Student: The target is a GreA/GreB family elongation factor from Hyphomicrobiales: MKRIKATATIVLLRRDQARLMQLANGWMASRPDFGDDLLAKLGAAKLVEQSDTTVQIGSTLVYASDNGENRQVTLVYPEQADIALGKVSVLTPIGSALLGRAAGDTVEVLGNDGRSRRLTIVQLVGDGNPAPQPKAA

The starting minibinder is: SSIRRRKVRVEFDSGKILTAEGLFDKDLGILQATLILPDRTKKFQVPADEKNVSSKKVQSYIADFLGLSDLAENVRVRVIQ

Folding the sequences together gives this model.
Amino acid sequence: MKRIKATATIVLLRRDQARLMQLANGWMASRPDFGDDLLAKLGAAKLVEQSDTTVQIGSTLVYASDNGENRQVTLVYPEQADIALGKVSVLTPIGSALLGRAAGDTVEVLGNDGRSRRLTIVQLVGDGNPAPQPKAA
Amino acid sequence: SSIRRRKVRVEFDSGKILTAEGLFDKDLGILQATLILPDRTKKFQVPADEKNVSSKKVQSYIADFLGLSDLAENVRVRVIQ
């Protein structure tokens, strides 16, 4: 059953909309619930020419989850994904949930087991460089 | 850490078998696979969680993702501990 609640309006850089729409359509074949949700978000998005206050492709951010430590990730297109570098594909449940949101927002991410979990965006890292990683104590 | 190693076995219709490195990240809820092909490396992330990272559901996500790729033939996928 498709979700009844559509989407919250996200902010999206105009330069990314067409490519993201193309990618979301590709997801419709294997994961129509994820693809449909992402397409709806992209179609209703507030298009802007620049944003330093919302998560966009290339943004680095820190989020907090209910059960884990704060985590720094960079949102990327699928071909640039790499967990070891902190790069998370926009074509994942967590990546798509973060797109277009701002610091202070809480998002829900639906797991494969049908359970959702909540993440809160703590901050955006300003220049896209990863923050220095502290060494183990 | 949140990351656990897995192996992803990809079997092509030709009978060829490749084993890809899999990294399951519990905090992100994803399994990343790195498939080394003769002419390129493909790295991709699919949904997964701790209870089902080796399930047929996750295996079908990987197979579907590879089916969307520019592969010459169909594949079957297993995720191995």

Tutor: All structures and outcomes here come from computation, not from measurement.

Student: What do the binder edits p.Ile3Leu, p.Leu28Val, p.Gln45Leu and p.Asp64Ser do?

Tutor: This variant is predicted to bind more weakly than its parent, the starting design. Leu45 cannot make glutamine's hydrogen bonds to the backbone of target Lys87 and Ser89, and Val28 trades target Tyr63 and Arg71 for Thr92 and Ile94. The binder also shifts, so no single edit takes the blame.

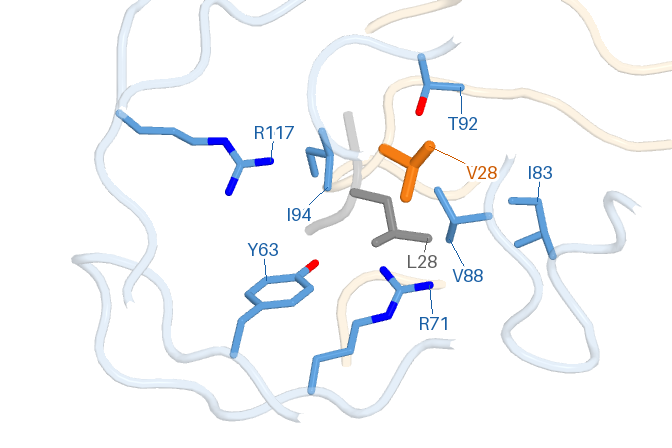
Binder p.Leu28Val near target Tyr63, Arg71 and Val88, with the old side chain gray, the new one orange and target residues blue. The close-ups each come from a single predicted structure, whose polar contacts are dashed; the description keeps to bonds found in a majority of the models.

Student: What about p.Asp25Leu, p.Gln45Trp, p.Asn52Thr and p.Val58Leu?

Tutor: They are computed to be strongly unfavorable, with no reliable placement of the binder. Leucine cannot keep Asp25's salt bridge to target Arg71, and tryptophan may be too bulky where Gln45 meets the target backbone.

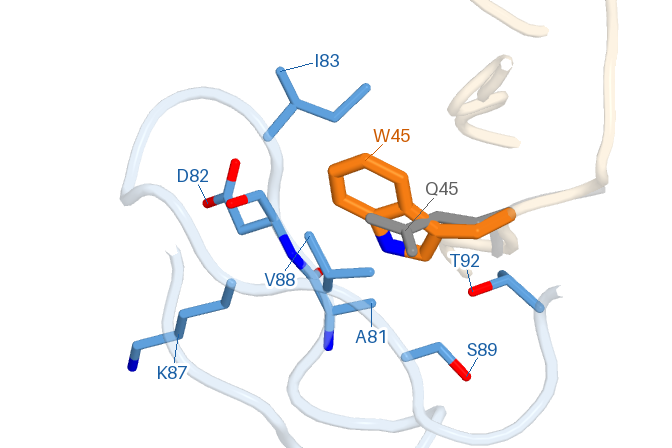
Binder p.Gln45Trp, overlaid on the parent's pose, near target Ala81, Lys87 and Ser89.

Student: And p.Gln32Val with p.Asp49Thr?

Tutor: Predicted binding is much weaker, and the complex is uncertain. In the parent, Gln32 hydrogen-bonds to the target backbone at Ile83, and Asp49 at Asn112 and Asp113. Short, branched replacements probably cannot reproduce those bonds.

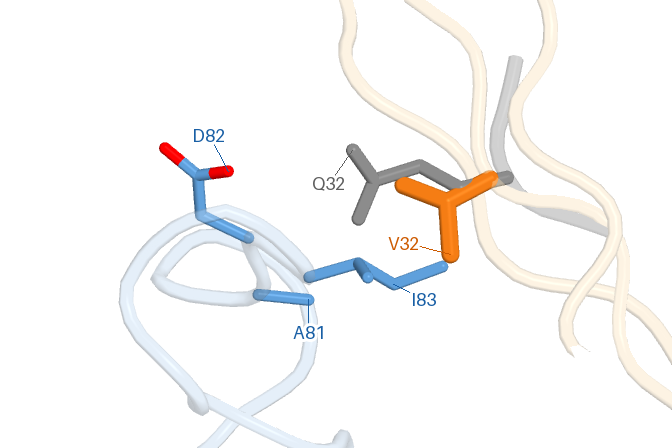
Binder p.Gln32Val, overlaid on the parent's pose, near target Asp82 and Ile83.

Student: How do p.Asp25Glu, p.Gln32Arg, p.Ala48Tyr and p.Leu68Met fare?

Tutor: The set is computed to be very unfavorable, leaving no trustworthy contacts to read. Arginine might seem suited to target Asp82, but may fit poorly against the backbone that Gln32 bonds. Binder Tyr48 could also crowd target Asn112.

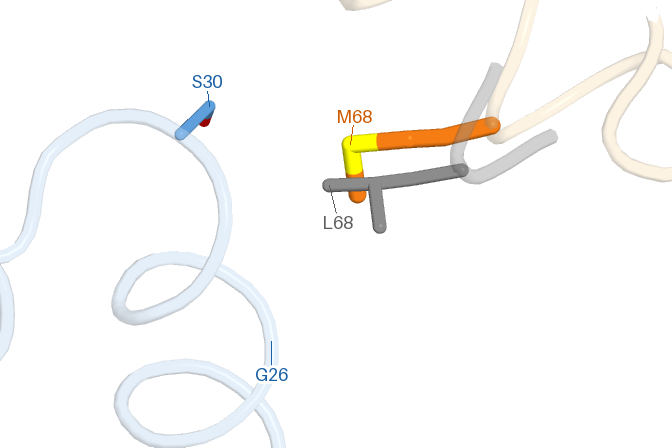
Binder p.Leu68Met, overlaid on the parent's pose, near target Gly26 and Ser30.

Student: What follows from p.Leu28Ile, p.Ile30Gly, p.Asp49Val and p.Leu68Met?

Tutor: This variant is predicted to bind far more weakly, without a dependable pose. Glycine removes the side chain resting on target Ile83 and Thr92 and may loosen the binder's strand, while valine lacks Asp49's hydrogen-bonding group.

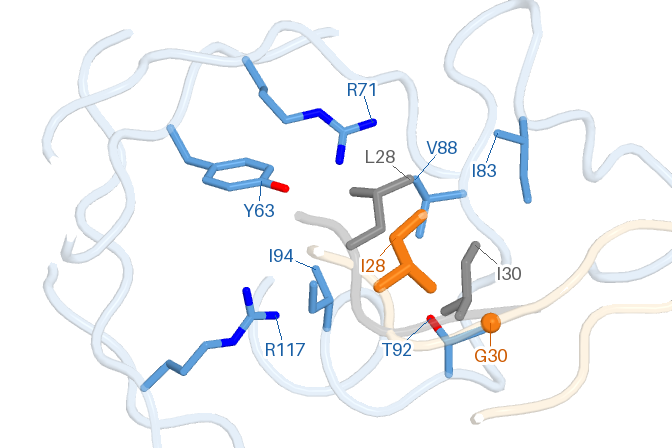
Binder p.Leu28Ile and p.Ile30Gly near target Ile83, Val88 and Thr92.

Student: What of p.Asp25Glu, p.Leu28Met, p.Lys43Arg and p.Val58His?

Tutor: Together they are computed to be highly unfavorable, and the binder's position is unresolved. The charges that pair with target Arg71 and Asp82 are preserved, so side-chain shape may matter, or histidine may disturb the binder's helix.

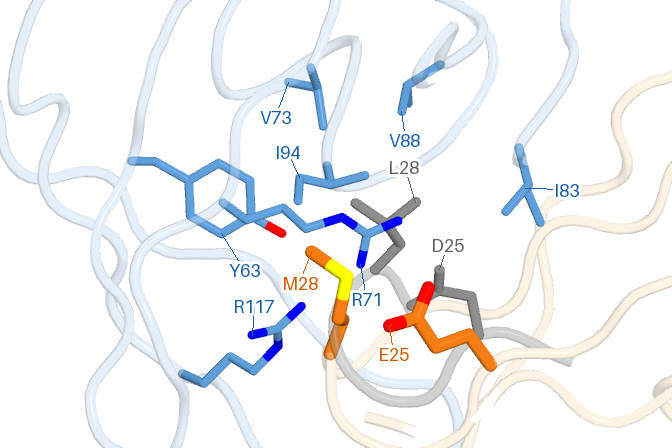
Binder p.Leu28Met and p.Asp25Glu, overlaid on the parent's pose, near target Tyr63, Arg71 and Val88.

Student: And p.Ile30Ser, p.Lys43Arg, p.Asp49Pro and p.Asp64Phe?

Tutor: Much weaker binding is predicted. In a shifted pose, Phe64 reaches target Gly26, Trp27 and Leu91, and Arg43 keeps the salt bridge to target Asp82. However, Ser30 only grazes target Ile83 and Thr92, and Pro49 loses the bonds to the target backbone. These losses plausibly outweigh the new packing.

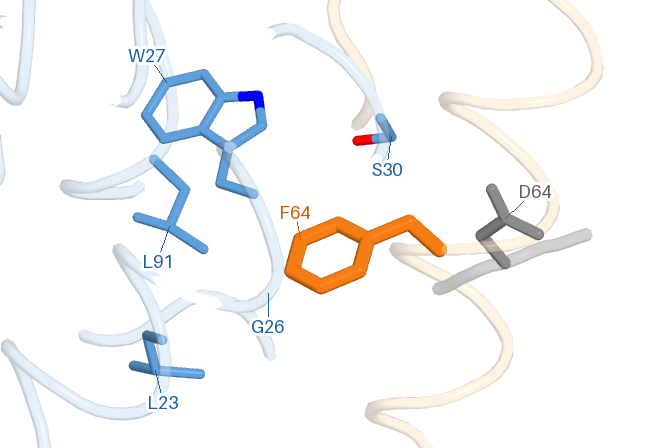
Binder p.Asp64Phe near target Gly26, Trp27 and Leu91, with the parent overlaid on the new pose.

Student: How about p.Leu28Tyr, p.Lys43Arg, p.Lys57Arg and p.Tyr61Phe?

Tutor: They are computed to be strongly unfavorable, and no clear docking emerges. Tyrosine may be too large for Leu28's place among target Tyr63, Arg71 and Val88, though that edit is not isolated.

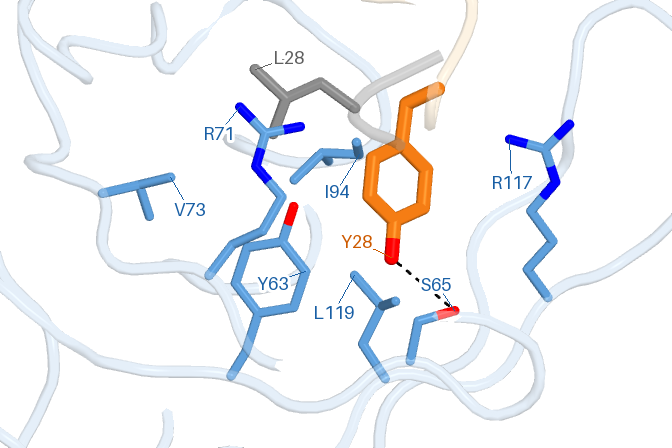
Binder p.Leu28Tyr near target Tyr63, Arg71 and Ile94.

Student: What happens with p.Gln32Glu, p.Thr41Ile, p.Tyr61Asp and p.Phe65Met?

Tutor: This variant is predicted to bind more tightly and becomes the parent. Glu32 hydrogen-bonds to the backbone of both target Asp82 and Ile83, where glutamine bonds only Ile83. A carboxylate accepts bonds from backbone amides well, which may offset Asp82's like charge. Asp61 gives up tyrosine's packing on target Arg31 and Asn112, Met65 brushes target Leu91, and Ile41 has no lasting contact.

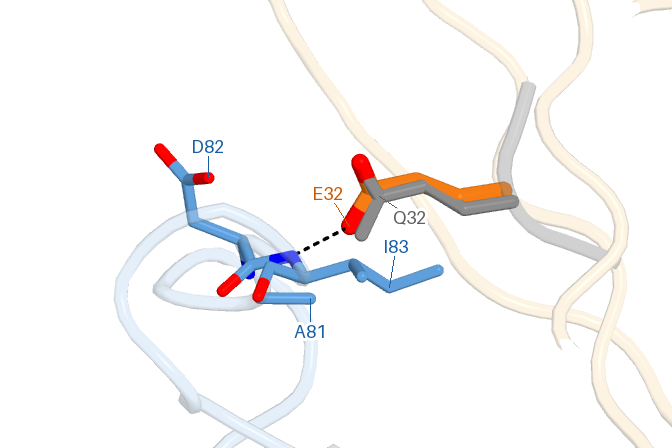
Binder p.Gln32Glu near target Ala81, Asp82 and Ile83.

Student: And p.Lys26Ser, p.Lys42Gln, p.Ser60Glu and p.Ser69Leu?

Tutor: These are computed to be favorable, and all carry forward. Lys42 hardly meets target Glu79, whereas Gln42 lies against it and bonds to its backbone. Binder Leu69 also contacts Glu79, while Ser26 and Glu60 have no steady partner. The added hold on this target loop may explain the gain.

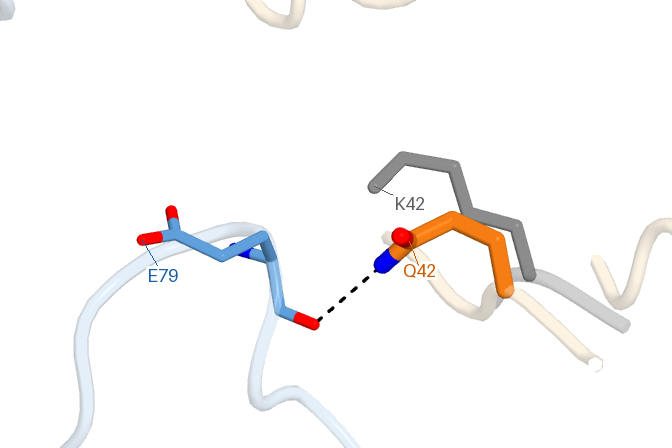
Binder p.Lys42Gln near target Glu79.

Student: What about p.Gly22Ala, p.Glu32Gln, p.Gln42Lys and p.Val58Pro?

Tutor: The variant is predicted to bind much more weakly. The two reversions remove hydrogen bonds to the backbone of target Asp82 and Glu79. Proline may also distort the binder's helix.

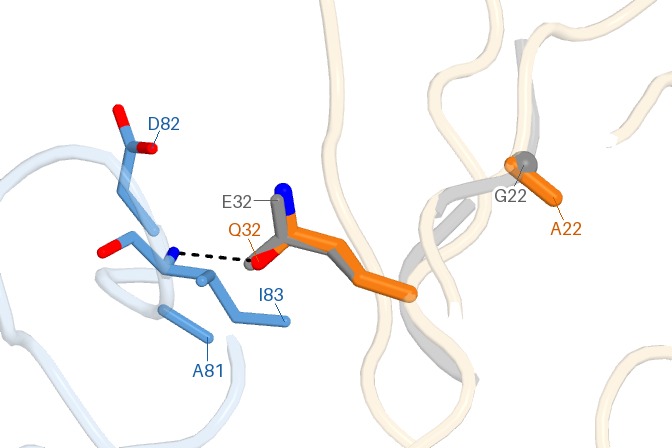
Binder p.Glu32Gln and p.Gly22Ala, shown with target Asp82 and Ile83.

Student: How do p.Glu32Arg, p.Lys57Gln, p.Asp64Arg and p.Met65Leu compare?

Tutor: They are computed to be very unfavorable, with no reliable complex. Arginines replace both the carboxylate that bonds the backbone of target Asp82 and Ile83 and the one that bonds target Ser30. Met65's fit against target Trp27 and Leu91 may suffer too.

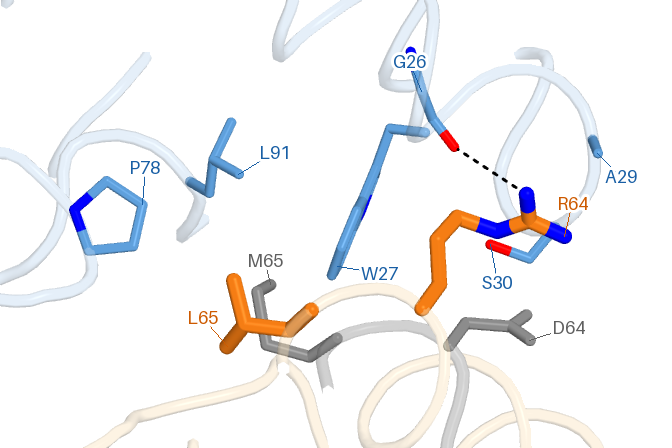
Binder p.Asp64Arg and p.Met65Leu near target Trp27, Ser30 and Leu91.

Student: And p.Ser2Asn with p.Lys16Glu?

Tutor: Tighter binding is predicted, making this the new parent. Binder residue 2 swaps a glancing contact with target Arg71 for one with Ala137, and residue 16 has no steady contact either way. The contacts do not explain this gain.

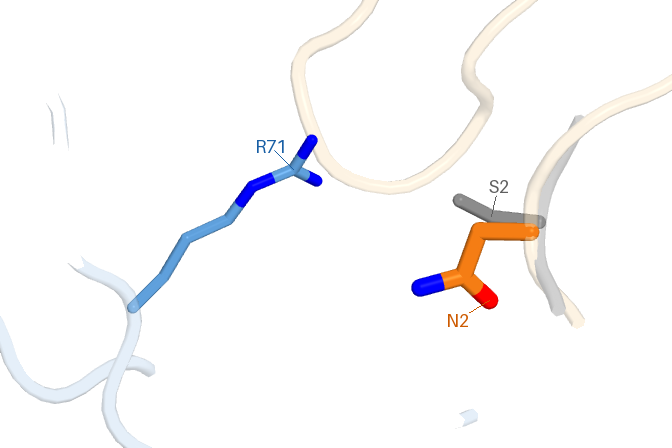
Binder p.Ser2Asn, shown with target Arg71.

Student: What do p.Asn2Lys, p.Phe24Tyr, p.Glu60Asp and p.Met65Asp do?

Tutor: The combination is computed to be strongly unfavorable. Of these binder positions, only Met65 has a firm contact, with target Trp27, and aspartate loses it, probably being too short and polar for the ring. Elsewhere, binder Asp27 loses its salt bridge to target Arg117, and the bonds to the backbone of target Glu79 and Asp82 disappear.

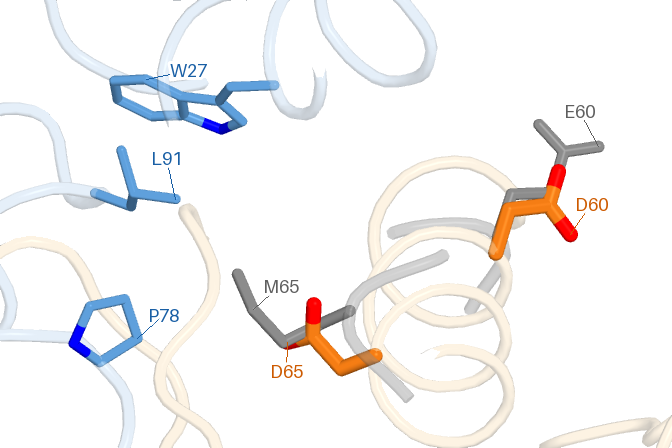
Binder p.Met65Asp and p.Glu60Asp, shown with target Trp27, Pro78 and Leu91.

Student: What of p.Ser1Gly with p.Gln45Val?

Tutor: This variant is predicted to bind far more weakly. Binder residue 1 makes no steady contact, so position 45 is the likelier cause. Valine still touches target Ala81, but its side chain cannot hydrogen-bond to the backbone of target Lys87 and Ser89. Binder Glu32 also loses its hold on target Asp82.

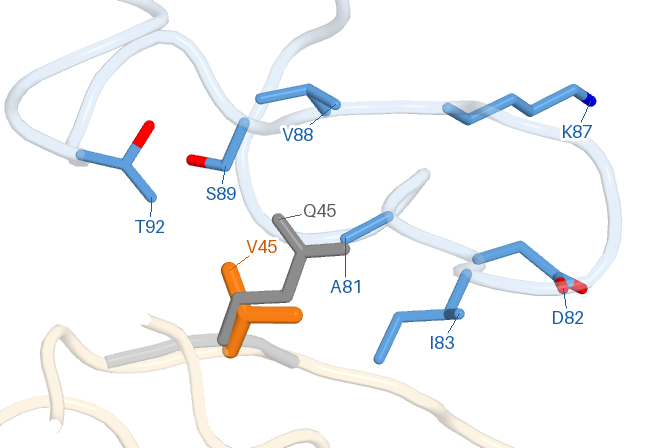
Binder p.Gln45Val near target Ala81, Lys87 and Ser89.

Student: And p.Asp61Glu, p.Asp64Ala, p.Met65Glu and p.Asp70Gly?

Tutor: They are computed to be highly unfavorable. In this parent, Asp61 rests on target Trp27, bonds to Ser30 and forms a salt bridge with Arg31. Glu61 keeps the bridge and bonds to Trp27, but neither it nor Ala64 bonds to Ser30. Glu65 loses methionine's packing on Trp27, again suggesting that an acid is unsuitable there.

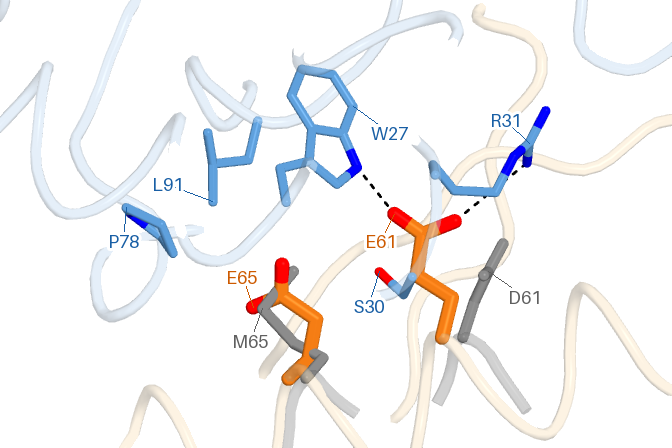
Binder p.Asp61Glu and p.Met65Glu near target Trp27, Ser30 and Arg31.

Student: Which design is best overall?

Tutor: It combines p.Ser2Asn, p.Lys16Glu, p.Lys26Ser, p.Gln32Glu, p.Thr41Ile, p.Lys42Gln, p.Ser60Glu, p.Tyr61Asp, p.Phe65Met and p.Ser69Leu, and is predicted to bind far more tightly than the start: SNIRRRKVRVEFDSGEILTAEGLFDSDLGILEATLILPDRIQKFQVPADEKNVSSKKVQEDIADMLGLLDLAENVRVRVIQ

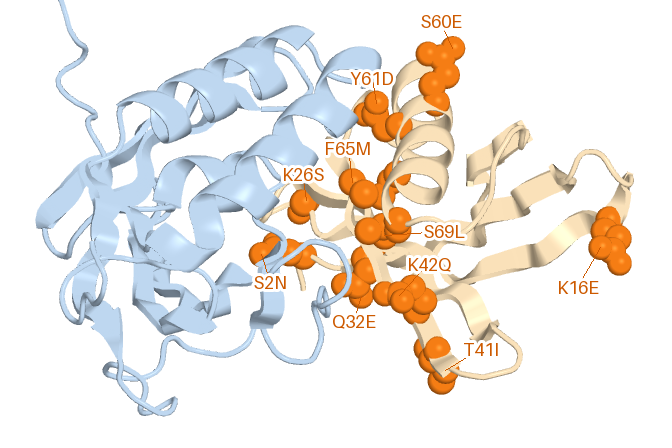
The final complex, with the target pale blue, the binder pale orange and side chains that differ from the start as orange spheres.

Student: What does this target want from a binder?

Tutor: The predictions favor polar side chains that hydrogen-bond to the target's backbone: binder Glu32 to Asp82 and Ile83, Gln42 to Glu79, Gln45 to Lys87 and Ser89, and Asp49 to Asp113. They also favor aspartates at binder positions 25 and 27, facing target Arg71 and Arg117, and at 61 and 64, by target Ser30 and Arg31. Hydrophobic packing completes the interface, with binder Leu28 on target Val88 and Ile94, Ile30 on Ile83 and Thr92, and Met65 on Trp27.

They disfavor variants that put hydrophobic residues at binder position 45, arginine at 32, tiny residues at 30 or acids at 65, or that replace Leu28 or Asp49. Because the edits come in groups, each preference remains an inference.